The target is GM02173p, from Schizophora.

Target sequence: MLKQKDDEAVQTRATLERFANATTKNSLSELEKRERRAMERKLSELEEELKQLDAYKSDNHRLKEENAALIRVISKLSK

Starting minibinder sequence: DEEIIRLLERALRNVRRILKEFHEIEKILEKKLRRAERRGGSGGDKRKIREIKEEIAEVKDDETKYEKQIKALEPILAKFKKKHRKKKA

Here is the predicted structure of the unmutated complex.
């Protein structure tokens, strides 16, 4: 009967598949962890960059308003 | 004349600071643009890339405006300083 040889082949194949799946799953888990940490670092960099941009734009807006006021006063005094 | 000289000096300091800050803003925007370009040219990314380029162009136009203002104000300040020194003599 061929059934008993088929059962041994099935068990051998299942064992090989479990080894391959376990190795692949472990590799993907570590790759996923590295990608997550890289994304976290990138997010932190982008947040800091956004804070810097906002700070420069805010200070720049204030300086522009002050400059416009100074020019108006200078113009009035030099008439 | 001393009051006008002080105001002109302050205006020049402010405009120079405005330019320095625009240069820093431009640096940040160029980083943002390079990141958007690396992600590729999909439809959504193309709109974001265009928006960043437009913002950079606006910053550069403002830089030119204030550079011209410095060039206009410096000789005026020099004239008032020279006139003021002659009045003291």
């Amino acid at each position: 009967m061929l059934k008993q040889k088929d059962d041994e082949a099935v068990q051998t194949r299942a064992t090989l598949e479990r080894f391959a799946n376990a190795t692949t799953k472990n590799s993907l888990s570590e790759l996923e962890k590295r990608e997550r940490r890289a994304m976290e670092r990138k997010l932190s960099e982008l947040e800091e960059e956004l804070k810097q941009l906002d700070a420069y734009k805010s200070d720049n807006h204030r300086l522009k308003e002050e400059n416009a006021a100074l020019i108006r006063v200078i113009s009035k005094l030099s008439k | 004349d001393e009051e006008i000289i002080r105001l002109l000096e302050r205006a020049l300091r402010n405009v120079r600071r405005i330019l320095k800050e625009f240069h820093e803003i431009e640096k940040i925007l160029e980083k943002k643009l390079r990141r958007a370009e690396r992600r590729g040219g999909s439809g959504g990314d193309k709109r974001k890339i265009r928006e960043i380029k437009e913002e950079i162009a606006e910053v550069k136009d403002d830089e030119t405006k204030y550079e011209k203002q410095i060039k206009a104000l410096e000789p005026i300040l020099a004239k008032f300083k020279k006139k003021h020194r002659k009045k003291k003599a």

All structures and binding effects described here come from computation, not measurement.

## Round 1: position 8

Q: Leu8, in the binder's first helix, packs against target Ile74. What does L8I do?

A: Predicted binding is improved, and this design becomes the current lead. Ile8 still meets Ile74, and binder Gln69 gains a contact with target Ile71. Branching closer to the backbone may adjust the hydrophobic fit, though the contacts give no clear explanation.

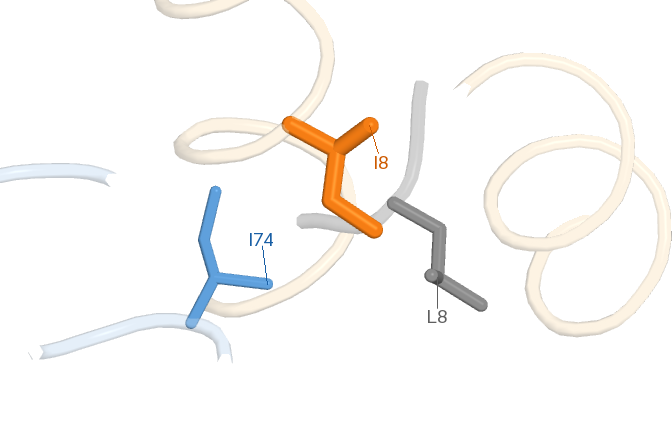
L8I beside target Ile74, with the old side chain in gray, the new one in orange and target residues in blue. These views use one predicted model apiece and draw its polar contacts as dashes; the text follows the consensus of the predictions, so the two can differ.

## Round 2: positions 39 and 51

Q: Neither binder Arg39, in the first helix, nor Glu51, in the second, has a steady partner on the target. What comes of R39F/E51R?

A: Predicted binding is essentially unchanged. Both new side chains also stay out of the interface, which probably explains the tolerance. Here and in later rounds, substitutions that bring no improvement are not carried forward.

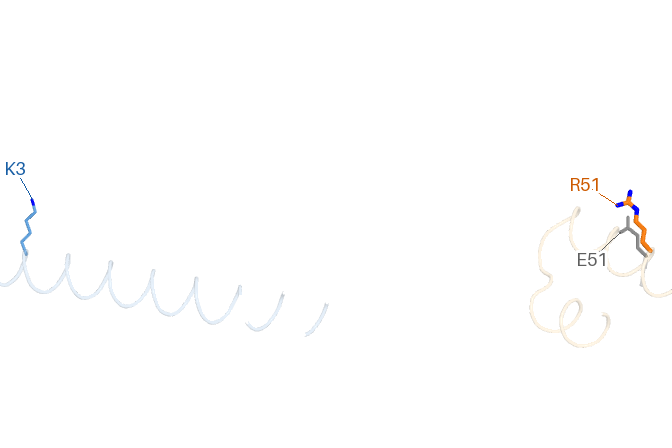
E51R, shown with target Lys3.

## Round 3: position 35

Q: Binder Arg35 packs on target Leu46 and forms a salt bridge with Glu49. How does R35V fare?

A: Predicted affinity decreases. Val35 makes no steady target contact, although binder Lys31 now leans on Glu49. Short and uncharged, valine apparently replaces neither arginine's reach nor its ion pair.

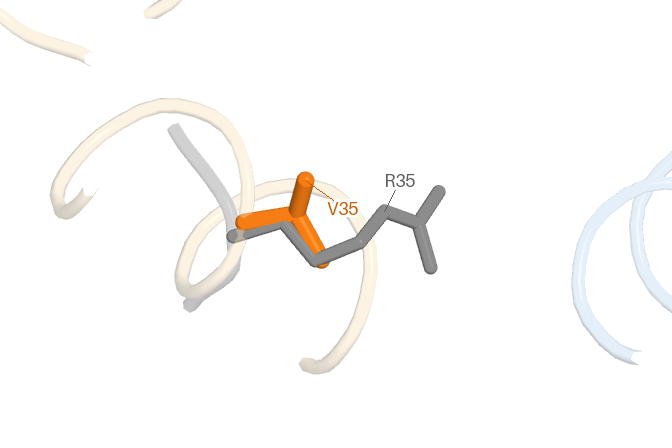
R35V, with the old binder overlaid on the new pose and no target residue near enough to draw.

## Round 4: position 35

Q: What if binder Arg35, with its contacts to target Leu46 and Glu49, undergoes R35K instead?

A: The result is a predicted loss. Lys35 keeps the salt bridge to Glu49 but gives up Leu46, while binder Lys31 again packs on Glu49. In this lead, positive charge alone seems insufficient, and arginine's additional packing may matter.

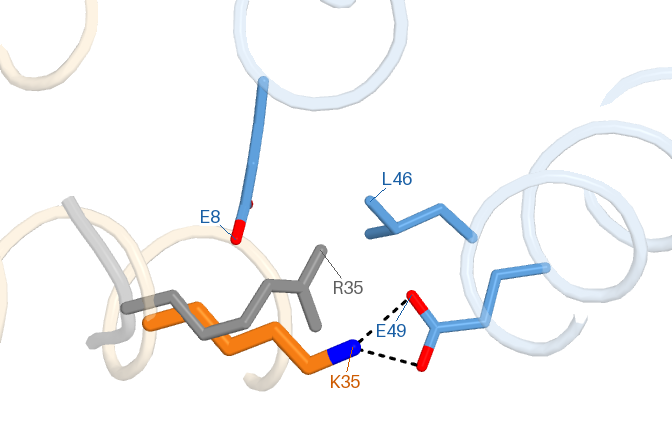
R35K among target Glu8, Leu46 and Glu49.

## Round 5: positions 18 and 39

Q: Binder Ile18 packs on target Leu63 and Lys64 and has a backbone hydrogen bond with Asn60, while Arg39 has no steady partner. What follows from I18H/R39N?

A: Predicted affinity is much lower. His18 hydrogen bonds to Asn60 and touches Leu63, but it loses Lys64, as do binder Phe22 and Tyr66. Binder Glu21 also loses its hydrogen bond to the Asn60 backbone. Asn39 stays clear of the target, so a polar ring disrupting hydrophobic packing at 18 is the likelier cause, though the pair is not separated.

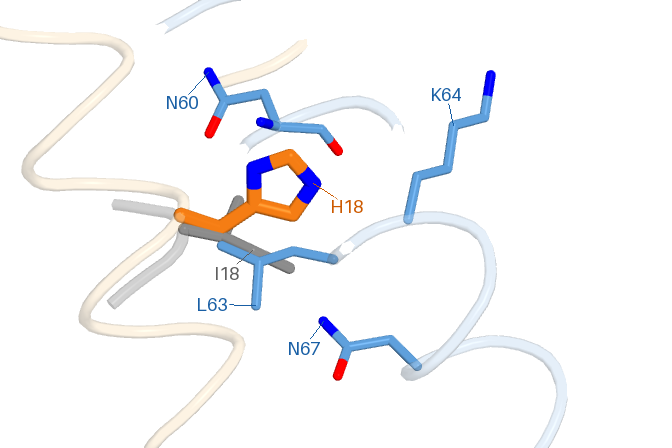
I18H with target Asn60, Leu63, Lys64 and Asn67.

## Round 6: position 66

Q: Tyr66, in the binder's second helix, rests against target Lys64. What is the effect of Y66S?

A: Predicted affinity stays about level. Ser66 has no steady contact, and the surroundings rearrange. Binder Ala11 and Asn14 gain hydrogen bonds to target Asn67, and Leu7 reaches target Val73. Meanwhile binder Ala11 leaves target Leu70, and binder Glu21 and Gln69 lose hydrogen bonds. These shifts may cancel out.

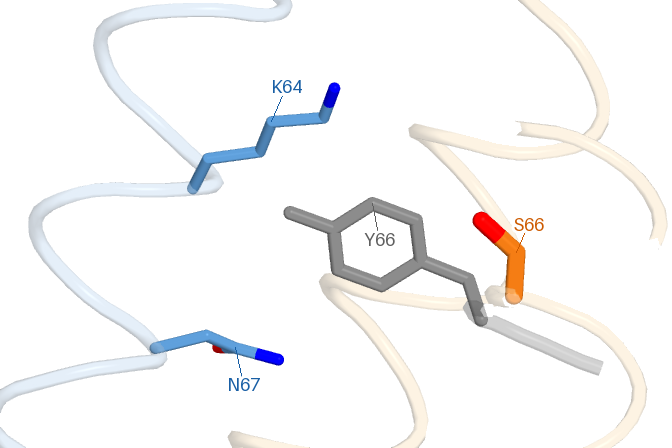
Y66S near target Lys64 and Asn67.

## Round 7: positions 29 and 51

Q: Binder Leu29 and Glu51 both lack steady target contacts. What happens with L29K/E51D?

A: The pair is predicted to destabilize the complex. Asp51 remains free, but Lys29 sits close to target Lys57, and binder Ile25 stops packing there. Binder Asp62 loses its salt bridge and Ile18 its backbone hydrogen bond, although Lys32 gains a salt bridge to target Asp6. Repulsion between the two lysines is plausible, but neither substitution is tested alone.

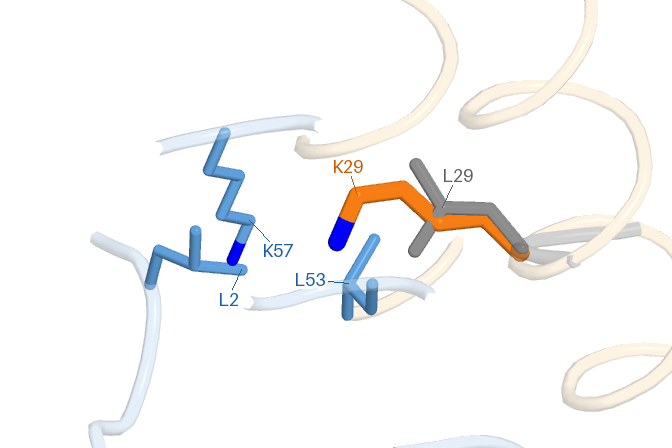
L29K with target Leu2, Leu53 and Lys57.

## Round 8: position 62

Q: Asp62, in the binder's second helix, forms a salt bridge with target Lys64. What does D62Q change?

A: There is no appreciable change in predicted binding. Gln62 hydrogen bonds to the same lysine, suggesting that a neutral polar partner serves about as well as a charged one.

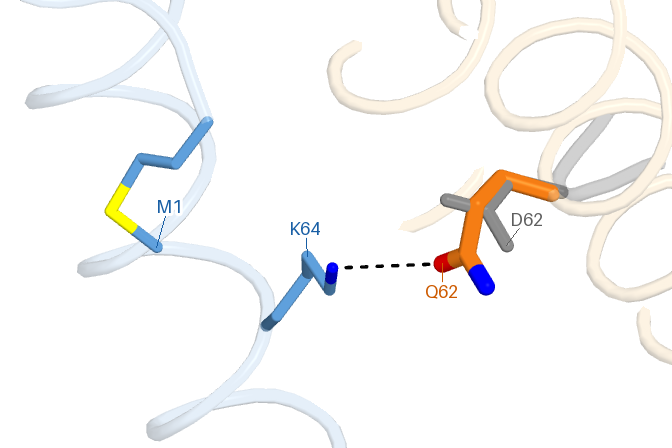
D62Q alongside target Met1 and Lys64.

## Round 9: position 58

Q: Binder Glu58 lies in the second helix without a steady target contact. How does E58G turn out?

A: Predicted affinity holds roughly constant. Gly58 makes no steady contact either. Glycine generally weakens helices, but any such cost does not show in the modelled binding.

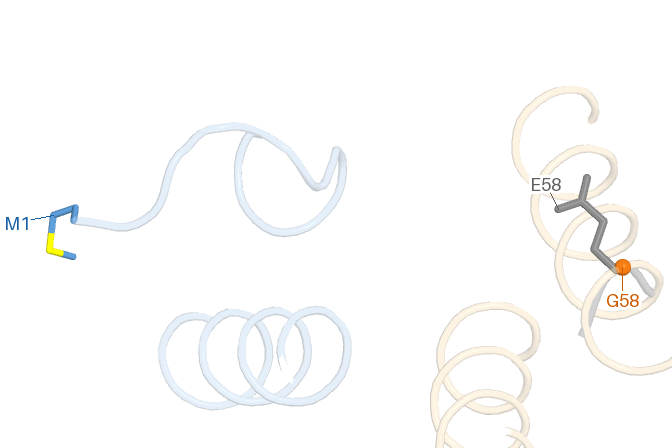
E58G, shown with target Met1.

## Round 10: positions 28 and 39

Q: Binder Ile28 nestles among target Glu49, Gln52, Leu53 and Tyr56, whereas Arg39 has no steady contact. What does I28E/R39K bring?

A: It brings a large predicted loss. Glu28 loses all that packing and puts a negative charge near Glu49, while Lys39 remains outside the interface. Although the substitutions come together, lost hydrophobic contact and repulsion at 28 offer the most likely explanation.

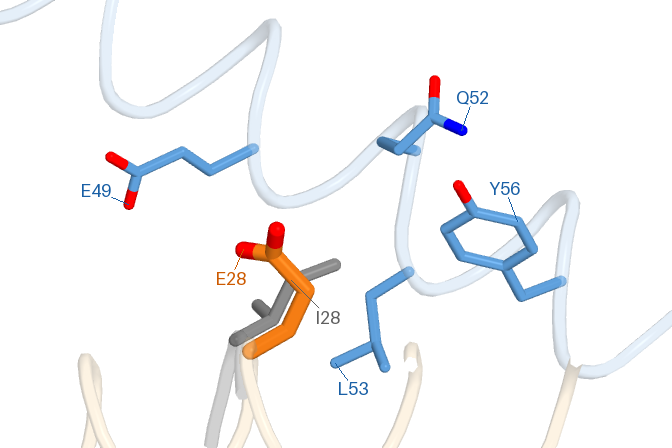
I28E among target Glu49, Gln52, Leu53 and Tyr56.

## Round 11: positions 35 and 62

Q: Binder Arg35 engages target Leu46 and Glu49, and binder Asp62 pairs with target Lys64. What is the outcome of R35H/D62R?

A: Predicted binding is sharply reduced. The complex cannot be modelled reliably, so the new contacts are unknown. Histidine is shorter than arginine and mostly neutral, and Arg62 could repel Lys64. Both salt bridges may therefore fail, but the loss cannot be divided between the substitutions.

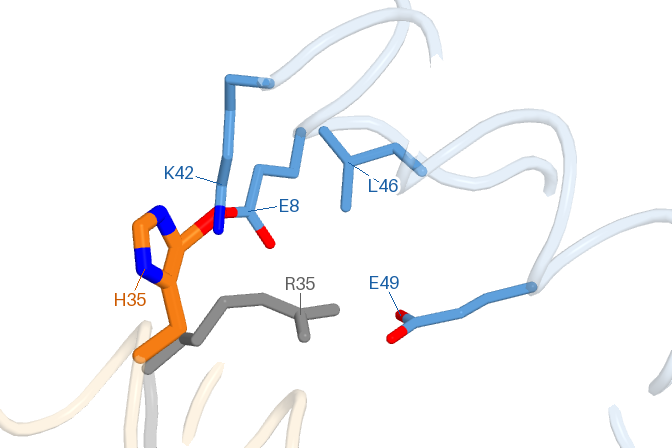
R35H with target Glu8, Lys42, Leu46 and Glu49.

## Round 12: position 28

Q: What does I28F do at the site where binder Ile28 meets target Glu49, Gln52, Leu53 and Tyr56?

A: Predicted affinity is lower. Phe28 keeps Glu49 and Leu53 but loses Gln52 and Tyr56. Shape seems to count as well as hydrophobicity, with a flat ring fitting less well than branched isoleucine.

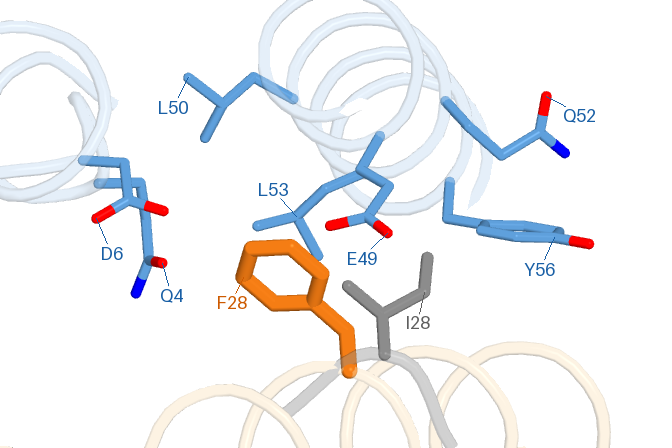
I28F with nearby target residues, including Glu49, Gln52, Leu53 and Tyr56.

## Round 13: position 39

Q: Binder Arg39 has no lasting contact with the target. How does R39W compare with the current lead?

A: The two are about equal in predicted affinity. Trp39 only grazes target Lys42, so this position probably lies too far out for even a large ring to add much.

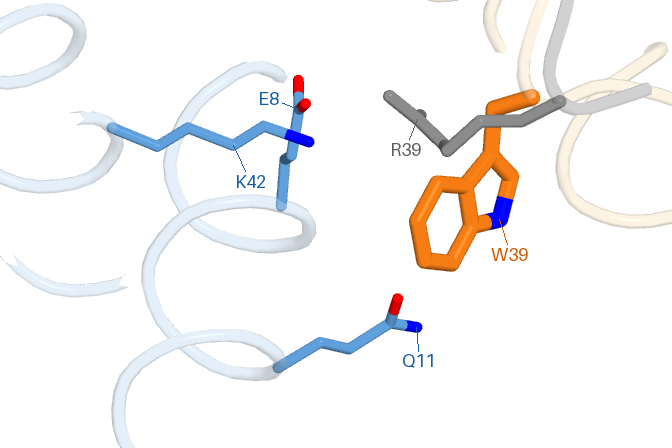
R39W near target Glu8, Gln11 and Lys42.

## Round 14: position 18

Q: Binder Ile18 lies against target Leu63 and Lys64, with a backbone hydrogen bond to Asn60. What results from I18N?

A: Predicted affinity falls. Asn18 hydrogen bonds to Asn60 and retains Leu63 but loses Lys64. Binder Ala11, Phe22 and Ile25 also shed packing contacts, despite new hydrogen bonds to target Asn67 and a contact with Val73. As with histidine, polar interactions seem a poor trade for isoleucine's packing.

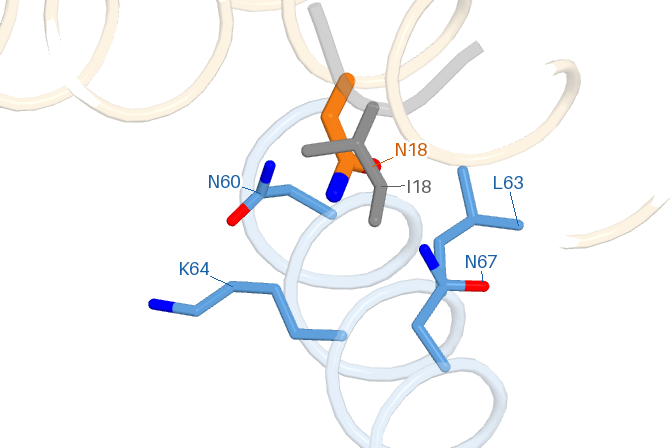
I18N with target Asn60, Leu63, Lys64 and Asn67.

## Round 15: position 32

Q: Lys32, in the binder's first helix, has no steady target partner. What does K32R do?

A: It leaves predicted binding much the same. Arg32 brushes target Glu49 and Leu50, apparently too lightly to matter, and the charge is unaltered.

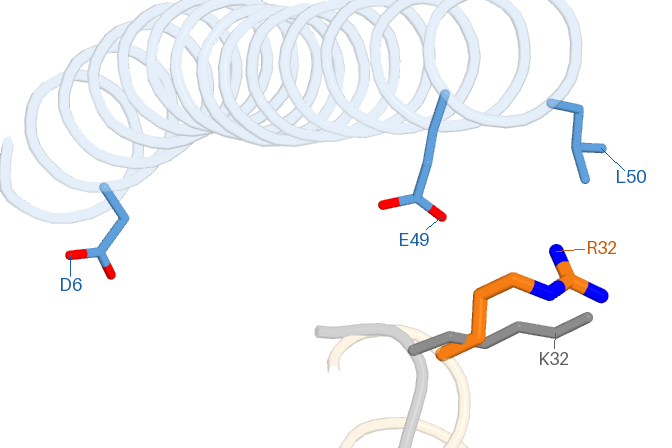
K32R near target Asp6, Glu49 and Leu50.

## Round 16: positions 11 and 21

Q: Binder Ala11 touches target Leu70. Binder Glu21 packs on target Tyr56 and Asp59, close to the latter's like charge, and hydrogen bonds to the Asn60 backbone. What comes of A11L/E21N?

A: The pair gives a predicted gain and joins L8I in the current lead. Leu11 packs on target Asn67 and Ile71 in place of Leu70. Asn21 packs on Tyr56 and Asn60 and hydrogen bonds to Asp59 and Asn60.

Elsewhere, binder Leu7 gains target Val73 and binder Asn14 gains Asn67. Binder Ile8 leaves target Ile74, while binder Phe22 loses its packing on Asn60 and Ile18 its backbone hydrogen bond. Fuller packing at 11 and relief of repulsion at 21 could both help, but neither can be credited alone.

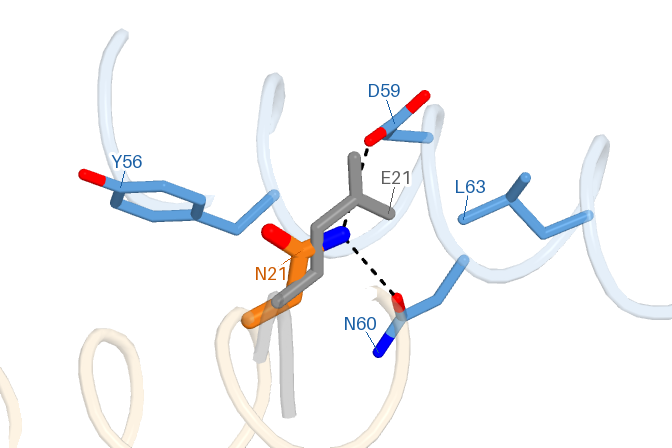
E21N among target Tyr56, Asp59, Asn60 and Leu63.

## Round 17: position 24

Q: Binder Glu24 packs on target Tyr56. How does E24I affect the current lead?

A: Predicted binding is effectively unchanged. Ile24 also packs on Tyr56, and binder Phe22 regains target Lys64. The tyrosine ring seems to accept the carbon atoms of either side chain equally well.

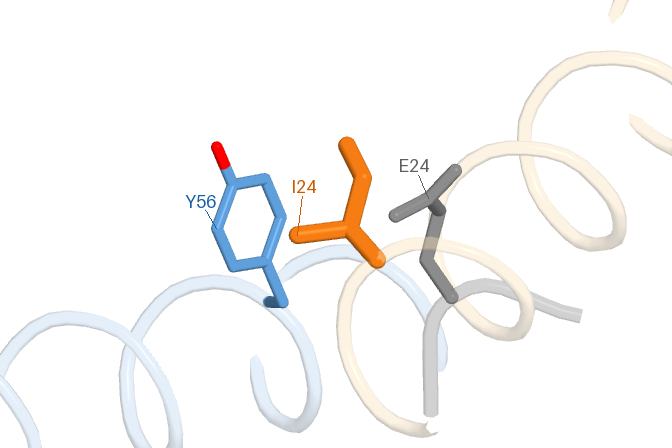
E24I beside target Tyr56.

## Round 18: positions 10 and 35

Q: Binder Arg10 forms a salt bridge with target Glu66 and packs on Leu70. In the current lead, binder Arg35 has only its salt bridge to target Glu49. What happens with R10Y/R35M?

A: Predicted binding is reduced. Tyr10 hydrogen bonds to Glu66 and packs on it and Leu70, while Met35 touches Leu46. Both original salt bridges disappear, and a new one from binder Lys31 to Glu49 apparently does not compensate. Either substitution, or both, could be responsible.

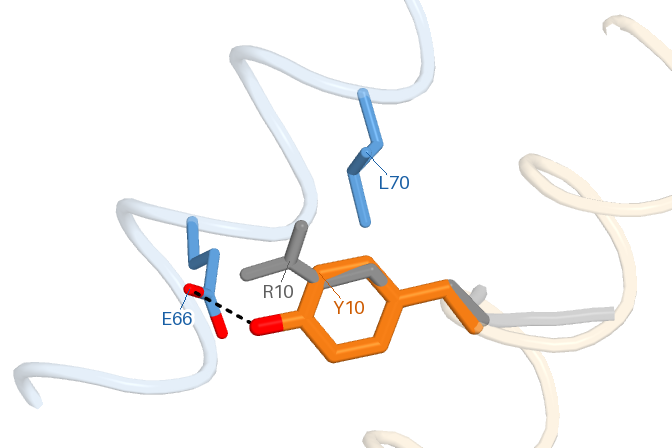
R10Y with target Glu66 and Leu70.

## Round 19: positions 15 and 35

Q: Binder Val15 only skims target Asn67, and binder Arg35 pairs with target Glu49. What is the effect of V15T/R35K?

A: Predicted affinity is about the same. Thr15 hydrogen bonds to Asn67, and Lys35 forms salt bridges with target Glu45 and Glu49. Binder Asn14 and Ile25 each lose a packing contact. R35K alone gave a predicted loss earlier, so Thr15 may offset it, or lysine may cost less now that Arg35 no longer packs on Leu46.

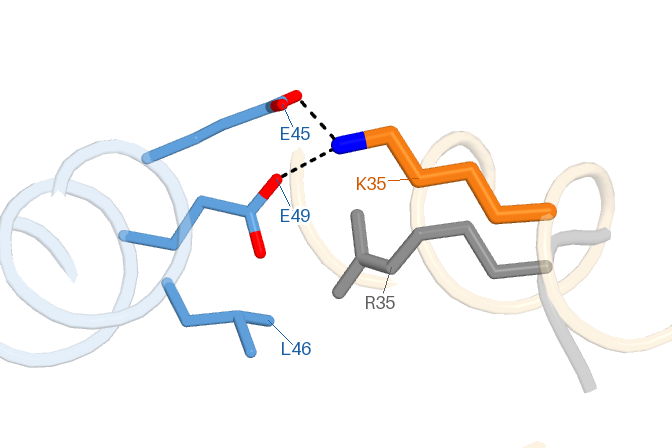
R35K with target Glu45, Leu46 and Glu49.

## The resulting design

The best design overall carries L8I/A11L/E21N. Its predicted affinity is higher than that of the starting minibinder, and its interface is modelled with confidence.

Final sequence: DEEIIRLIERLLRNVRRILKNFHEIEKILEKKLRRAERRGGSGGDKRKIREIKEEIAEVKDDETKYEKQIKALEPILAKFKKKHRKKKA

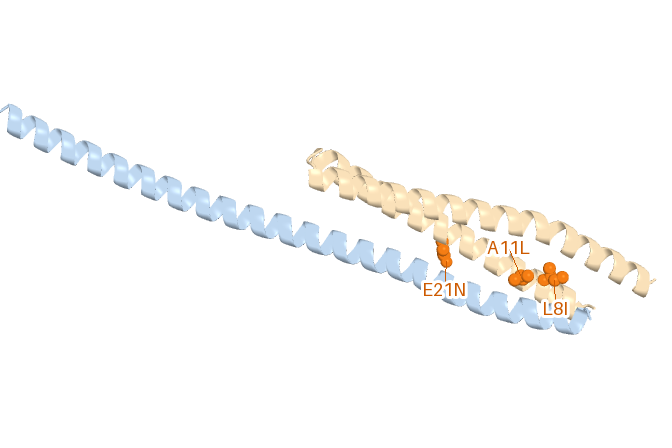
The whole final complex, with the target in pale blue, the binder in pale orange and side chains that differ from the start as orange spheres.

## What the predictions favor

The predictions favor a binder helix lying along the target's helical stretch from Glu49 to Leu77, with aliphatic side chains at its center. Binder Ile28 fits among target Glu49, Gln52, Leu53 and Tyr56, and binder Ile18 against target Leu63 and Lys64. Binder Ile25 and Leu7 extend this packing, though neither is varied. Isoleucine at 8 is preferred to leucine, and leucine at 11 is favored together with a neutral, hydrogen-bonding asparagine at 21, opposite target Asp59.

Positive charges suit the target's acidic residues: binder Arg10 faces Glu66, Arg17 faces Asp59 and Arg35 faces Glu49, with the evidence strongest at 35. Binder positions 24, 32, 39, 58, 62 and 66 each tolerate a substitution without a predicted gain.

The modelled results argue against polar residues at binder position 18, an acid or aromatic ring at 28, and a short, uncharged residue at 35. Paired substitutions also suggest avoiding positive charges at 29 and 62, next to target Lys57 and Lys64.